User: The target is a tetratricopeptide repeat protein from Nonomuraea: MNNLGLALREVRRFEEAIAAHEQATAIHREVGDRHAEGRALNNVGIALQQVWRFEEAIASHQQAATIFEAFGDHYSRDIALANLAEDRRLRDE
My starting nanobody, numbered sequentially along its chain: QVQLVESGGGLVQAGGSLRLSCAASGSLTRHAVMGWYRQAPGKQRELVAAIKPKGKTLYADSVKGRFTLSRDNAKNTVYLQMNSLKPEDTAVYYCNVEDRRSYWGQGTQVTVSS

Predicted starting complex, target first:
Amino acid sequence: MNNLGLALREVRRFEEAIAAHEQATAIHREVGDRHAEGRALNNVGIALQQVWRFEEAIASHQQAATIFEAFGDHYSRDIALANLAEDRRLRDE
Amino acid sequence: QVQLVESGGGLVQAGGSLRLSCAASGSLTRHAVMGWYRQAPGKQRELVAAIKPKGKTLYADSVKGRFTLSRDNAKNTVYLQMNSLKPEDTAVYYCNVEDRRSYWGQGTQVTVSS
């Protein structure tokens, strides 16, 4: 395994990703940057899905979609809604 | 409201085995995912294993082949059989149930001496 392959495997640590994105969410909320909060919530949801924390993932993606809808950002909203649908599909599998 | 009761932790020599149990009180939906996380001193909590109601399992790479997760749906209980234990497995082990919200046990210490 080369050094690039090892580095990429190390960044697939989903629990570390959850913590980092939750910190980002809290910072964005504190400074009032709602759109950035939406992006961070979507990333939290993706990481939660990977560790089968489906109900938390669903909640994060729902909140992200709500934020994006409020900004009229339908592109990002539709991505969050697709992630939410995938959460439910995997939960029910 | 769900409460989790963990048992089975302790001190064991490297190469030994332990079995953890976690019983959930209260009603769980048909979607409830049960599992175990662990946290070693100075490290972030990490997933060890998770199991869906129908029995599909997910394991951390570090425990595959050594740990086996099973569940008894009639008792709302999950079991973690830990074989070939290593000092690196030393941590507080937390039961987790994901069912409408996330529920966590108080943790049980597992210590593996060399």
């Amino acid at each position: 395994m080369n050094n690039l392959g090892l580095a990429l495997r190390e960044v697939r640590r989903f629990e570390e990703a959850i913590a980092a994105h939750e910190q980002a969410t809290a910072i964005h909320r504190e400074v009032g940057d709602r759109h950035a909060e939406g992006r961070a919530l979507n990333n939290v949801g993706i990481a939660l899905q990977q560790v089968w924390r489906f109900e938390e993932a669903i909640a994060s993606h729902q909140q992200a979609a709500t934020i994006f809808e409020a900004f009229g950002d339908h592109y990002s909203r539709d991505i969050a809604l697709a992630n939410l649908a995938e959460d439910r599909r995997l939960r029910d599998e | 409201q769900v409460q989790l009761v963990e048992s089975g932790g302790g001190l064991v020599q490297a190469g030994g085995s332990l079995r953890l149990s976690c019983a959930a009180s209260g009603s769980l939906t048909r979607h409830a995912v049960m599992g175990w996380y662990r946290q070693a001193p100075g490290k972030q909590r990490e997933l060890v294993a998770a199991i869906k109601p129908k029995g599909k399992t997910l394991y951390a790479d570090s425990v595959k082949g050594r740990f086996t997760l099973s569940r008894d749906n009639a008792k709302n209980t999950v079991y973690l059989q830990m074989n070939s234990l290593k000092p690196e497995d030393t941590a507080v082990y937390y039961c987790n149930v994901e069912d409408r919200r996330s529920y966590w046990g108080q943790g049980t210490q597992v210590t593996v001496s060399s």
How does it sit?

Reply: Its Val33, Lys52, Lys56 and Leu58 gather around the target's Trp52, and both lysines form salt bridges with the target's Glu93. In CDR1, His31 hydrogen-bonds to the target's Asp92, while Glu98 in CDR3 pairs with the target's Arg53. Framework Tyr37 hydrogen-bonds to the target's Glu15. All structures and outcomes here are model predictions, untested by experiment.

User: Does the V33Y, I51V mutant outperform the starting design at binding?

Reply: No, it is predicted to underperform badly. Val33 in CDR1 rests against the target's Trp52 and Phe54, while Ile51 in CDR2 only grazes that tryptophan. The mutant has no reliable pose. Tyrosine may crowd the aromatic rings, though either edit could be responsible.

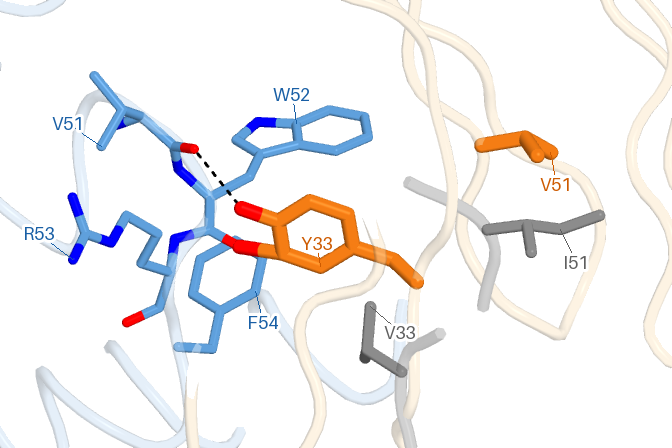
V33Y and I51V near the target's Trp52 and Phe54, with old side chains gray, new ones orange and target residues blue. In every panel, a dashed line is a polar contact in that particular model; a bond that most other predictions lack is treated as absent in the text.

User: Verdict on H31R?

Reply: Neutral, by prediction. Arginine replaces the hydrogen bond to the target's Asp92 with a salt bridge, but brings positive charge close to the target's Arg91. The two effects may cancel. The starting design remains the parent.

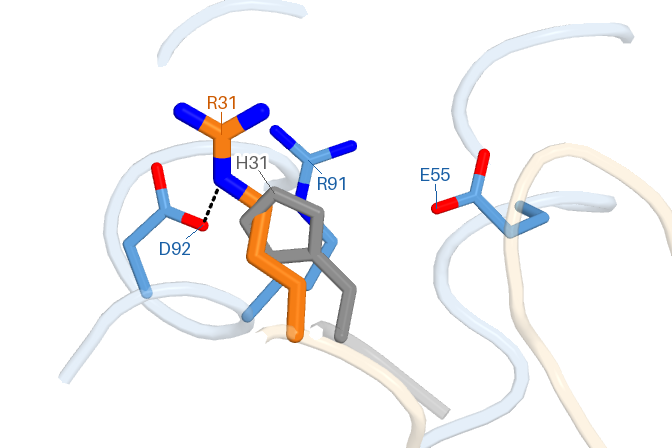
H31R beside the target's Arg91 and Asp92.

User: If I introduce R101K, what happens to binding?

Reply: Predicted binding stays put. Arg101 in CDR3 only brushes the target's Glu55, and lysine makes no lasting contact. The swap keeps the charge and seems to give up little.

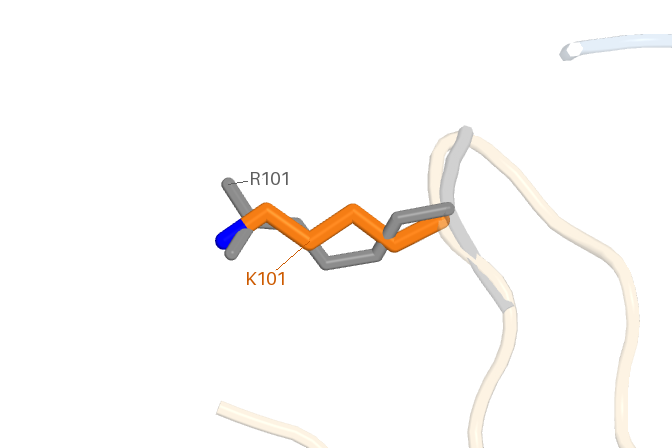
R101K, with the old binder laid onto the new pose and no target residue close enough to draw.

User: Quick question: does E98V make the binder bind better?

Reply: No, it is predicted to bind worse. Valine still touches the target's Arg53 but loses the salt bridge, along with an unfavorable approach to the target's Glu56. A short, nonpolar side chain may suit these charged surroundings poorly.

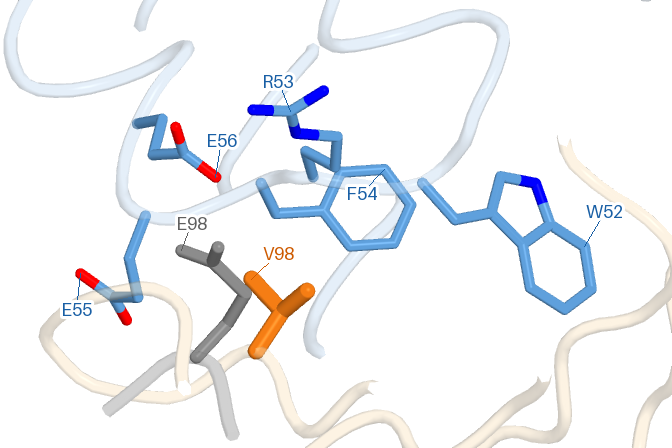
E98V near the target's Arg53 and Glu56.

User: Does the K56R, E98K mutant outperform the parent?

Reply: Yes, it outperforms in the predictions and becomes the parent. Arg56 keeps the salt bridge to the target's Glu93 and also reaches its Asn2. Lys98 lies against the target's Arg53, giving up that salt bridge but removing the repulsion with the target's Glu56.

The pose shifts too: the binder's His31 now hydrogen-bonds to the target's Arg91 instead of Asp92, and the binder's Gln44 to the target's Arg12. Neither edit can take sole credit.

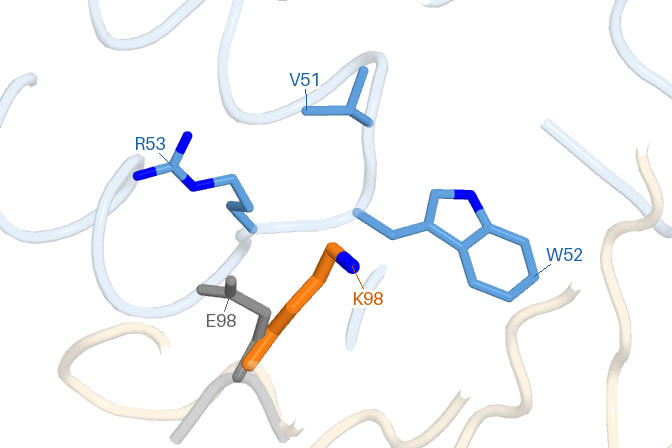
E98K near the target's Trp52 and Arg53, with the old binder laid onto the new pose.

User: Verdict on K52R with R56K?

Reply: Detrimental, as modelled. Arg52 keeps the lysine's contacts with the target: packing against Trp52 and Phe54, a hydrogen bond to the Leu90 backbone and a salt bridge to Glu93. Lys56 still pairs with Glu93 but loses its packing there and on Asn2. That loss may matter, or arginine may fit position 52 less well.

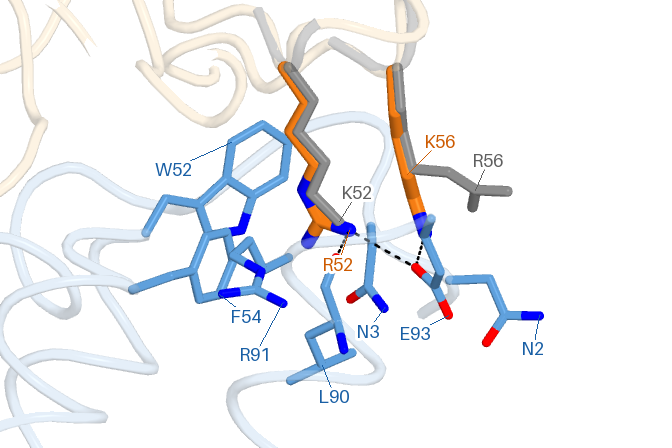
K52R and R56K around the target's Trp52, Phe54 and Glu93.

User: What happens to binding if I introduce S102N?

Reply: Predicted binding decreases sharply. In this parent, Ser102 of CDR3 only skims the target's Arg53 and Glu56, and with asparagine no dependable pose emerges. Such light contacts don't explain the drop.

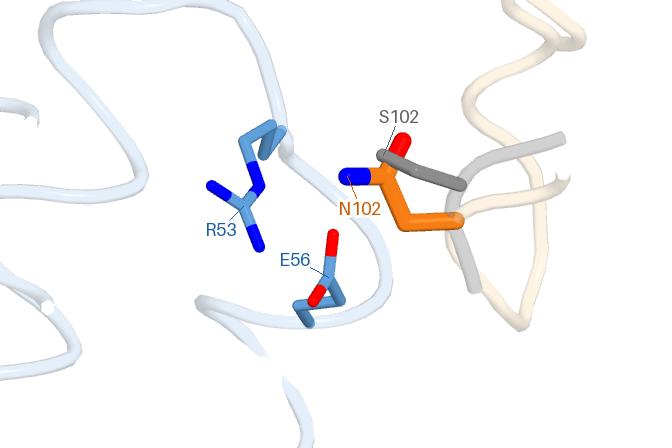
S102N near the target's Arg53 and Glu56.

User: Do V33I and K52R together improve binding?

Reply: No, computed binding is far worse, and the complex is uncertain. Both positions normally press against the target's Trp52 and Phe54, and both edits add bulk. Arg52 held a pose in an earlier mutant, which casts suspicion on isoleucine without isolating it.

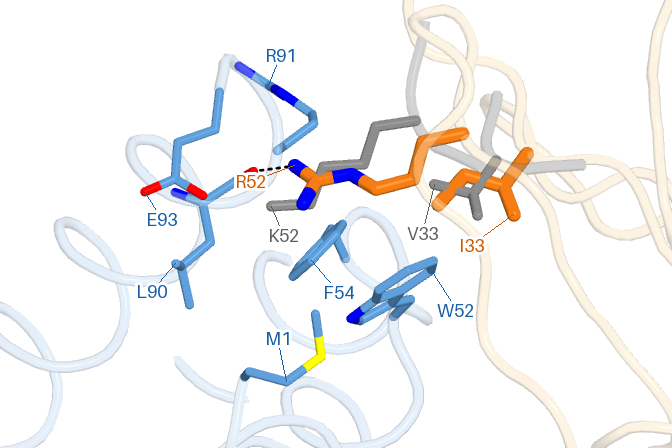
V33I and K52R beside the target's Trp52, Phe54 and Glu93.

User: Does the V33F, R100F mutant outperform the parent?

Reply: No, it is predicted to underperform by a wide margin, with no trustworthy pose. Phe33 may be too large to sit against the target's Trp52 and Phe54. Phe100 also removes a CDR3 positive charge from the fringe of the target's Glu55 and Glu56, so the blame is unclear.

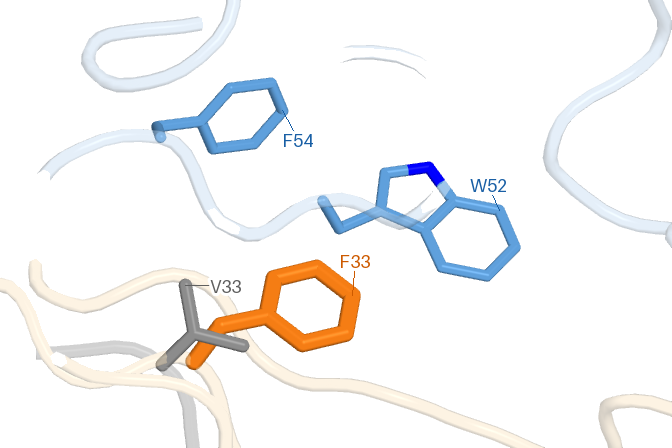
V33F against the target's Trp52 and Phe54.

User: Verdict on T57D?

Reply: Strongly detrimental, by prediction. Thr57 in CDR2 makes only glancing contact with the target's Asn2, Asn3 and Trp52, yet the mutant has no reliable placement. The new charge might disturb CDR2, but the contacts offer no clear cause.

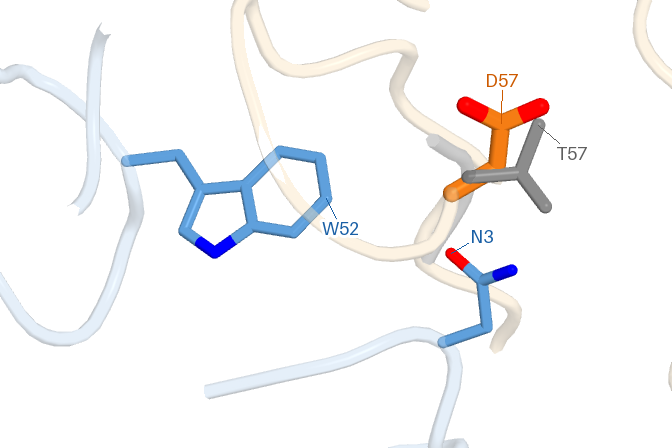
T57D near the target's Asn3 and Trp52, with the mutant laid onto the parent's pose.

User: Suppose I introduce A50P. What happens to binding?

Reply: Predicted binding increases, and this becomes the parent. Proline sits against the target's Trp52 as alanine did, while the binder's Arg56 loses contact with the target's Asn2. The contacts show no obvious gain, but proline's ring may fit the tryptophan more snugly or stiffen the start of CDR2.

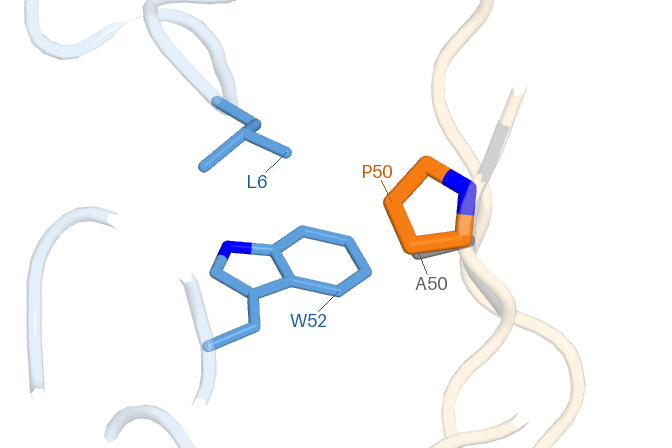
A50P beside the target's Leu6 and Trp52.

User: Does K98E with R101H make it bind better?

Reply: No, it is expected to bind far worse. Glu98 restores the salt bridge to the target's Arg53, but also the repulsion with its Glu56, which His101 no longer brushes. The pose shifts, and the binder's His31 and Gln44 lose their hydrogen bonds to the target's Arg91 and Arg12. Both edits make CDR3 less positive, which may be unwelcome beside the target's glutamates.

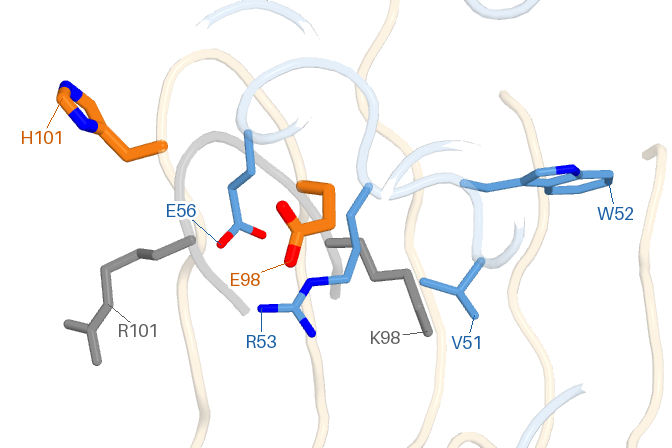
K98E and R101H near the target's Arg53 and Glu56.

User: Does the R56G, R100S mutant outperform the parent?

Reply: No, the model has it underperforming. Gly56 loses the salt bridge to the target's Glu93 and hardly meets its Trp52. Ser100, like the arginine, stays at the edge of the target's Glu55 and Glu56. The lost bridge is the likelier cause, though the edits aren't separated.

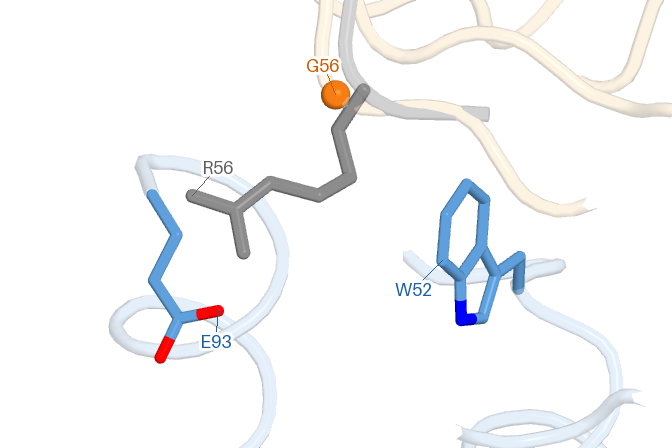
R56G near the target's Trp52 and Glu93.

User: Verdict on Y59S?

Reply: Very detrimental, as computed. Tyr59 in CDR2 has no persistent contact with the target, yet serine leaves the pose unresolved. The ring may support the nanobody's own structure, which interface contacts wouldn't reveal.

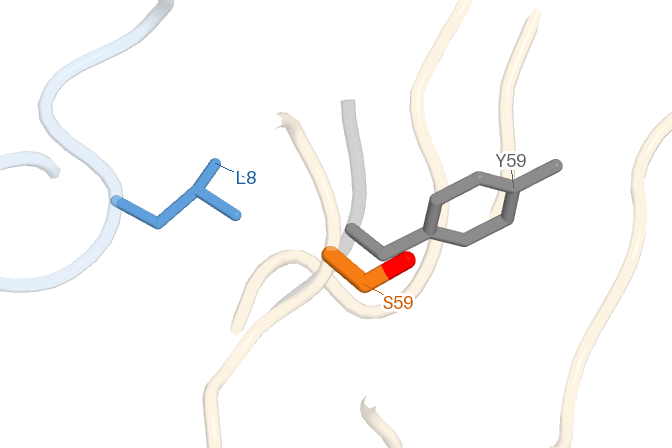
Y59S near the target's Leu8, with the mutant laid onto the parent's pose.

User: And if I introduce V33A?

Reply: Predicted binding decreases steeply, with no convincing pose. This edit isolates position 33: alanine lacks the two methyl groups that valine sets against the target's Trp52 and Phe54. Taken with the larger replacements, it suggests a site that needs a close fit.

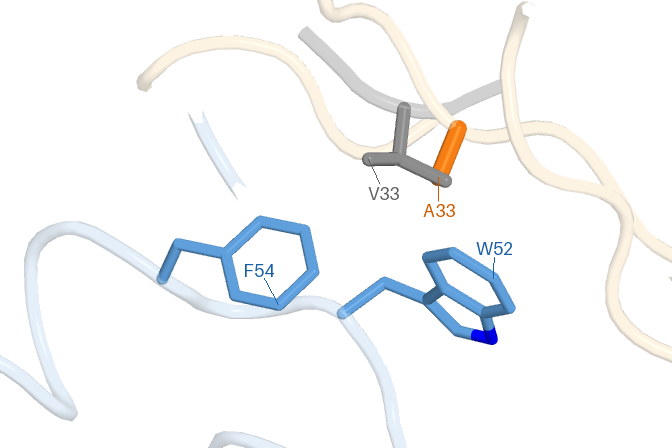
V33A against the target's Trp52 and Phe54.

User: Do D99E and R101P help it bind?

Reply: No, modelled binding is far worse. Glu99 stays on the margin of the target's Glu55 and Glu56, as aspartate did, and Pro101 loses a faint contact with Glu56. These small changes don't explain the fall, though proline could distort CDR3.

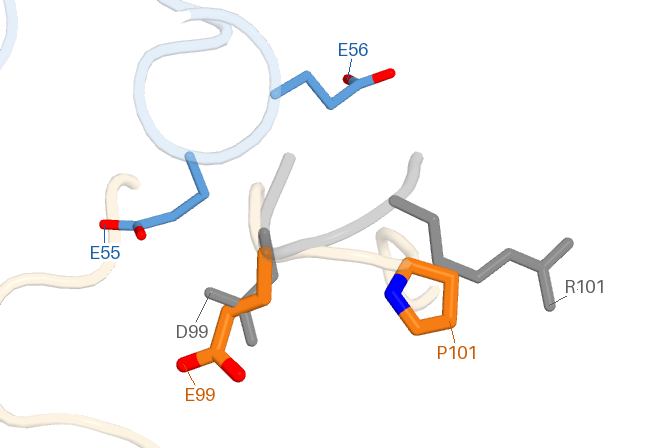
D99E and R101P near the target's Glu55 and Glu56.

User: Does the V33P, L58I mutant outperform the parent?

Reply: No, it falls far short in the predictions and has no credible pose. Val33 and Leu58 both meet the target's Trp52, and Leu58 also touches its Leu6. Proline constrains the backbone and isoleucine branches closer to it than leucine does, so either could spoil this hydrophobic fit.

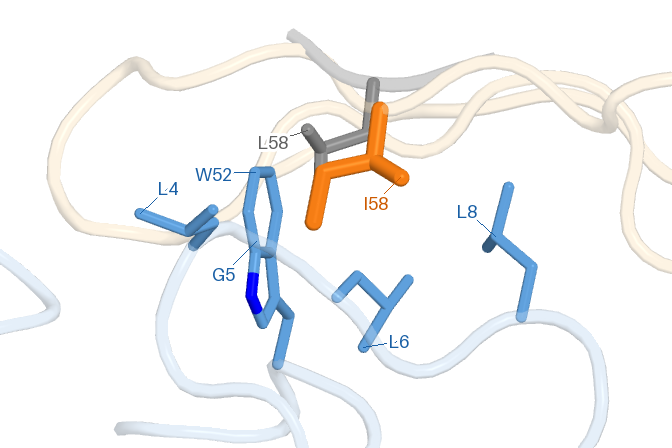
L58I near the target's Leu6 and Trp52, with the mutant laid onto the parent's pose.

User: Verdict on R101G with S102N?

Reply: Beneficial, by prediction, and both are carried forward. Gly101 only grazes the target's Glu56, as arginine did, while Asn102 now settles against the target's Arg53. S102N alone fared very poorly on an earlier parent. Glycine's flexibility may let asparagine fit, although Pro50 has also been added since.

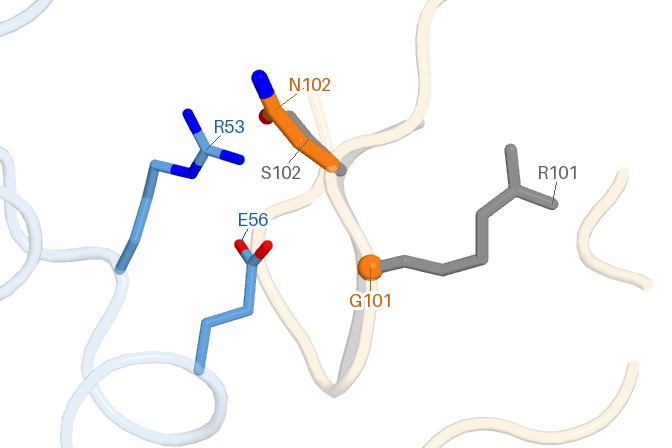
R101G and S102N near the target's Arg53 and Glu56.

User: Which design is best overall?

Reply: That last mutant, which carries A50P, K56R, E98K, R101G and S102N. Its predicted binding is far better than the starting design's, and its interface is modelled with confidence.

Final sequence: QVQLVESGGGLVQAGGSLRLSCAASGSLTRHAVMGWYRQAPGKQRELVAPIKPKGRTLYADSVKGRFTLSRDNAKNTVYLQMNSLKPEDTAVYYCNVKDRGNYWGQGTQVTVSS

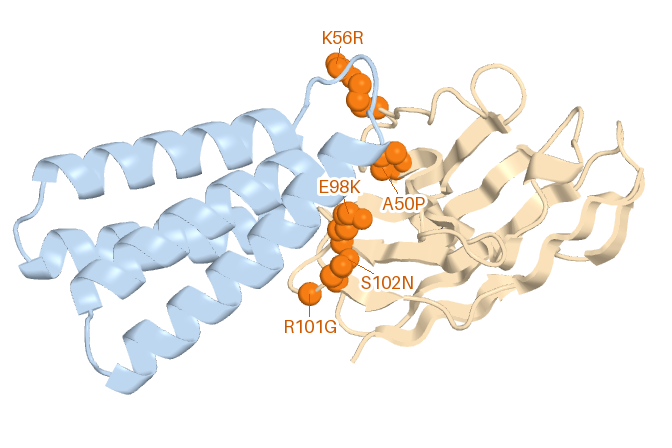
The final complex, with the target pale blue, the binder pale orange and side chains that differ from the start as orange spheres.

User: What does this target want from a binder?

Reply: The predictions favor a close hydrophobic fit around the target's Trp52 and neighboring Phe54 and Leu6, supplied by the binder's Val33, Pro50 and Leu58. They favor positive side chains facing the target's Glu93, with lysine at binder position 52 and arginine at 56. The binder's His31 and Tyr37 add hydrogen bonds to the target's Arg91 and Glu15.

Against the target's Arg53, the favored CDR3 has Lys98 and Asn102, the latter seen to help only in the company of Gly101 and Pro50.

They argue against replacing the binder's Val33, putting valine at 98 or stripping positive charge from 56, and against returning to Glu98, at least alongside His101. T57D and Y59S are also best avoided: a residue that scarcely touches the target is not necessarily free to change.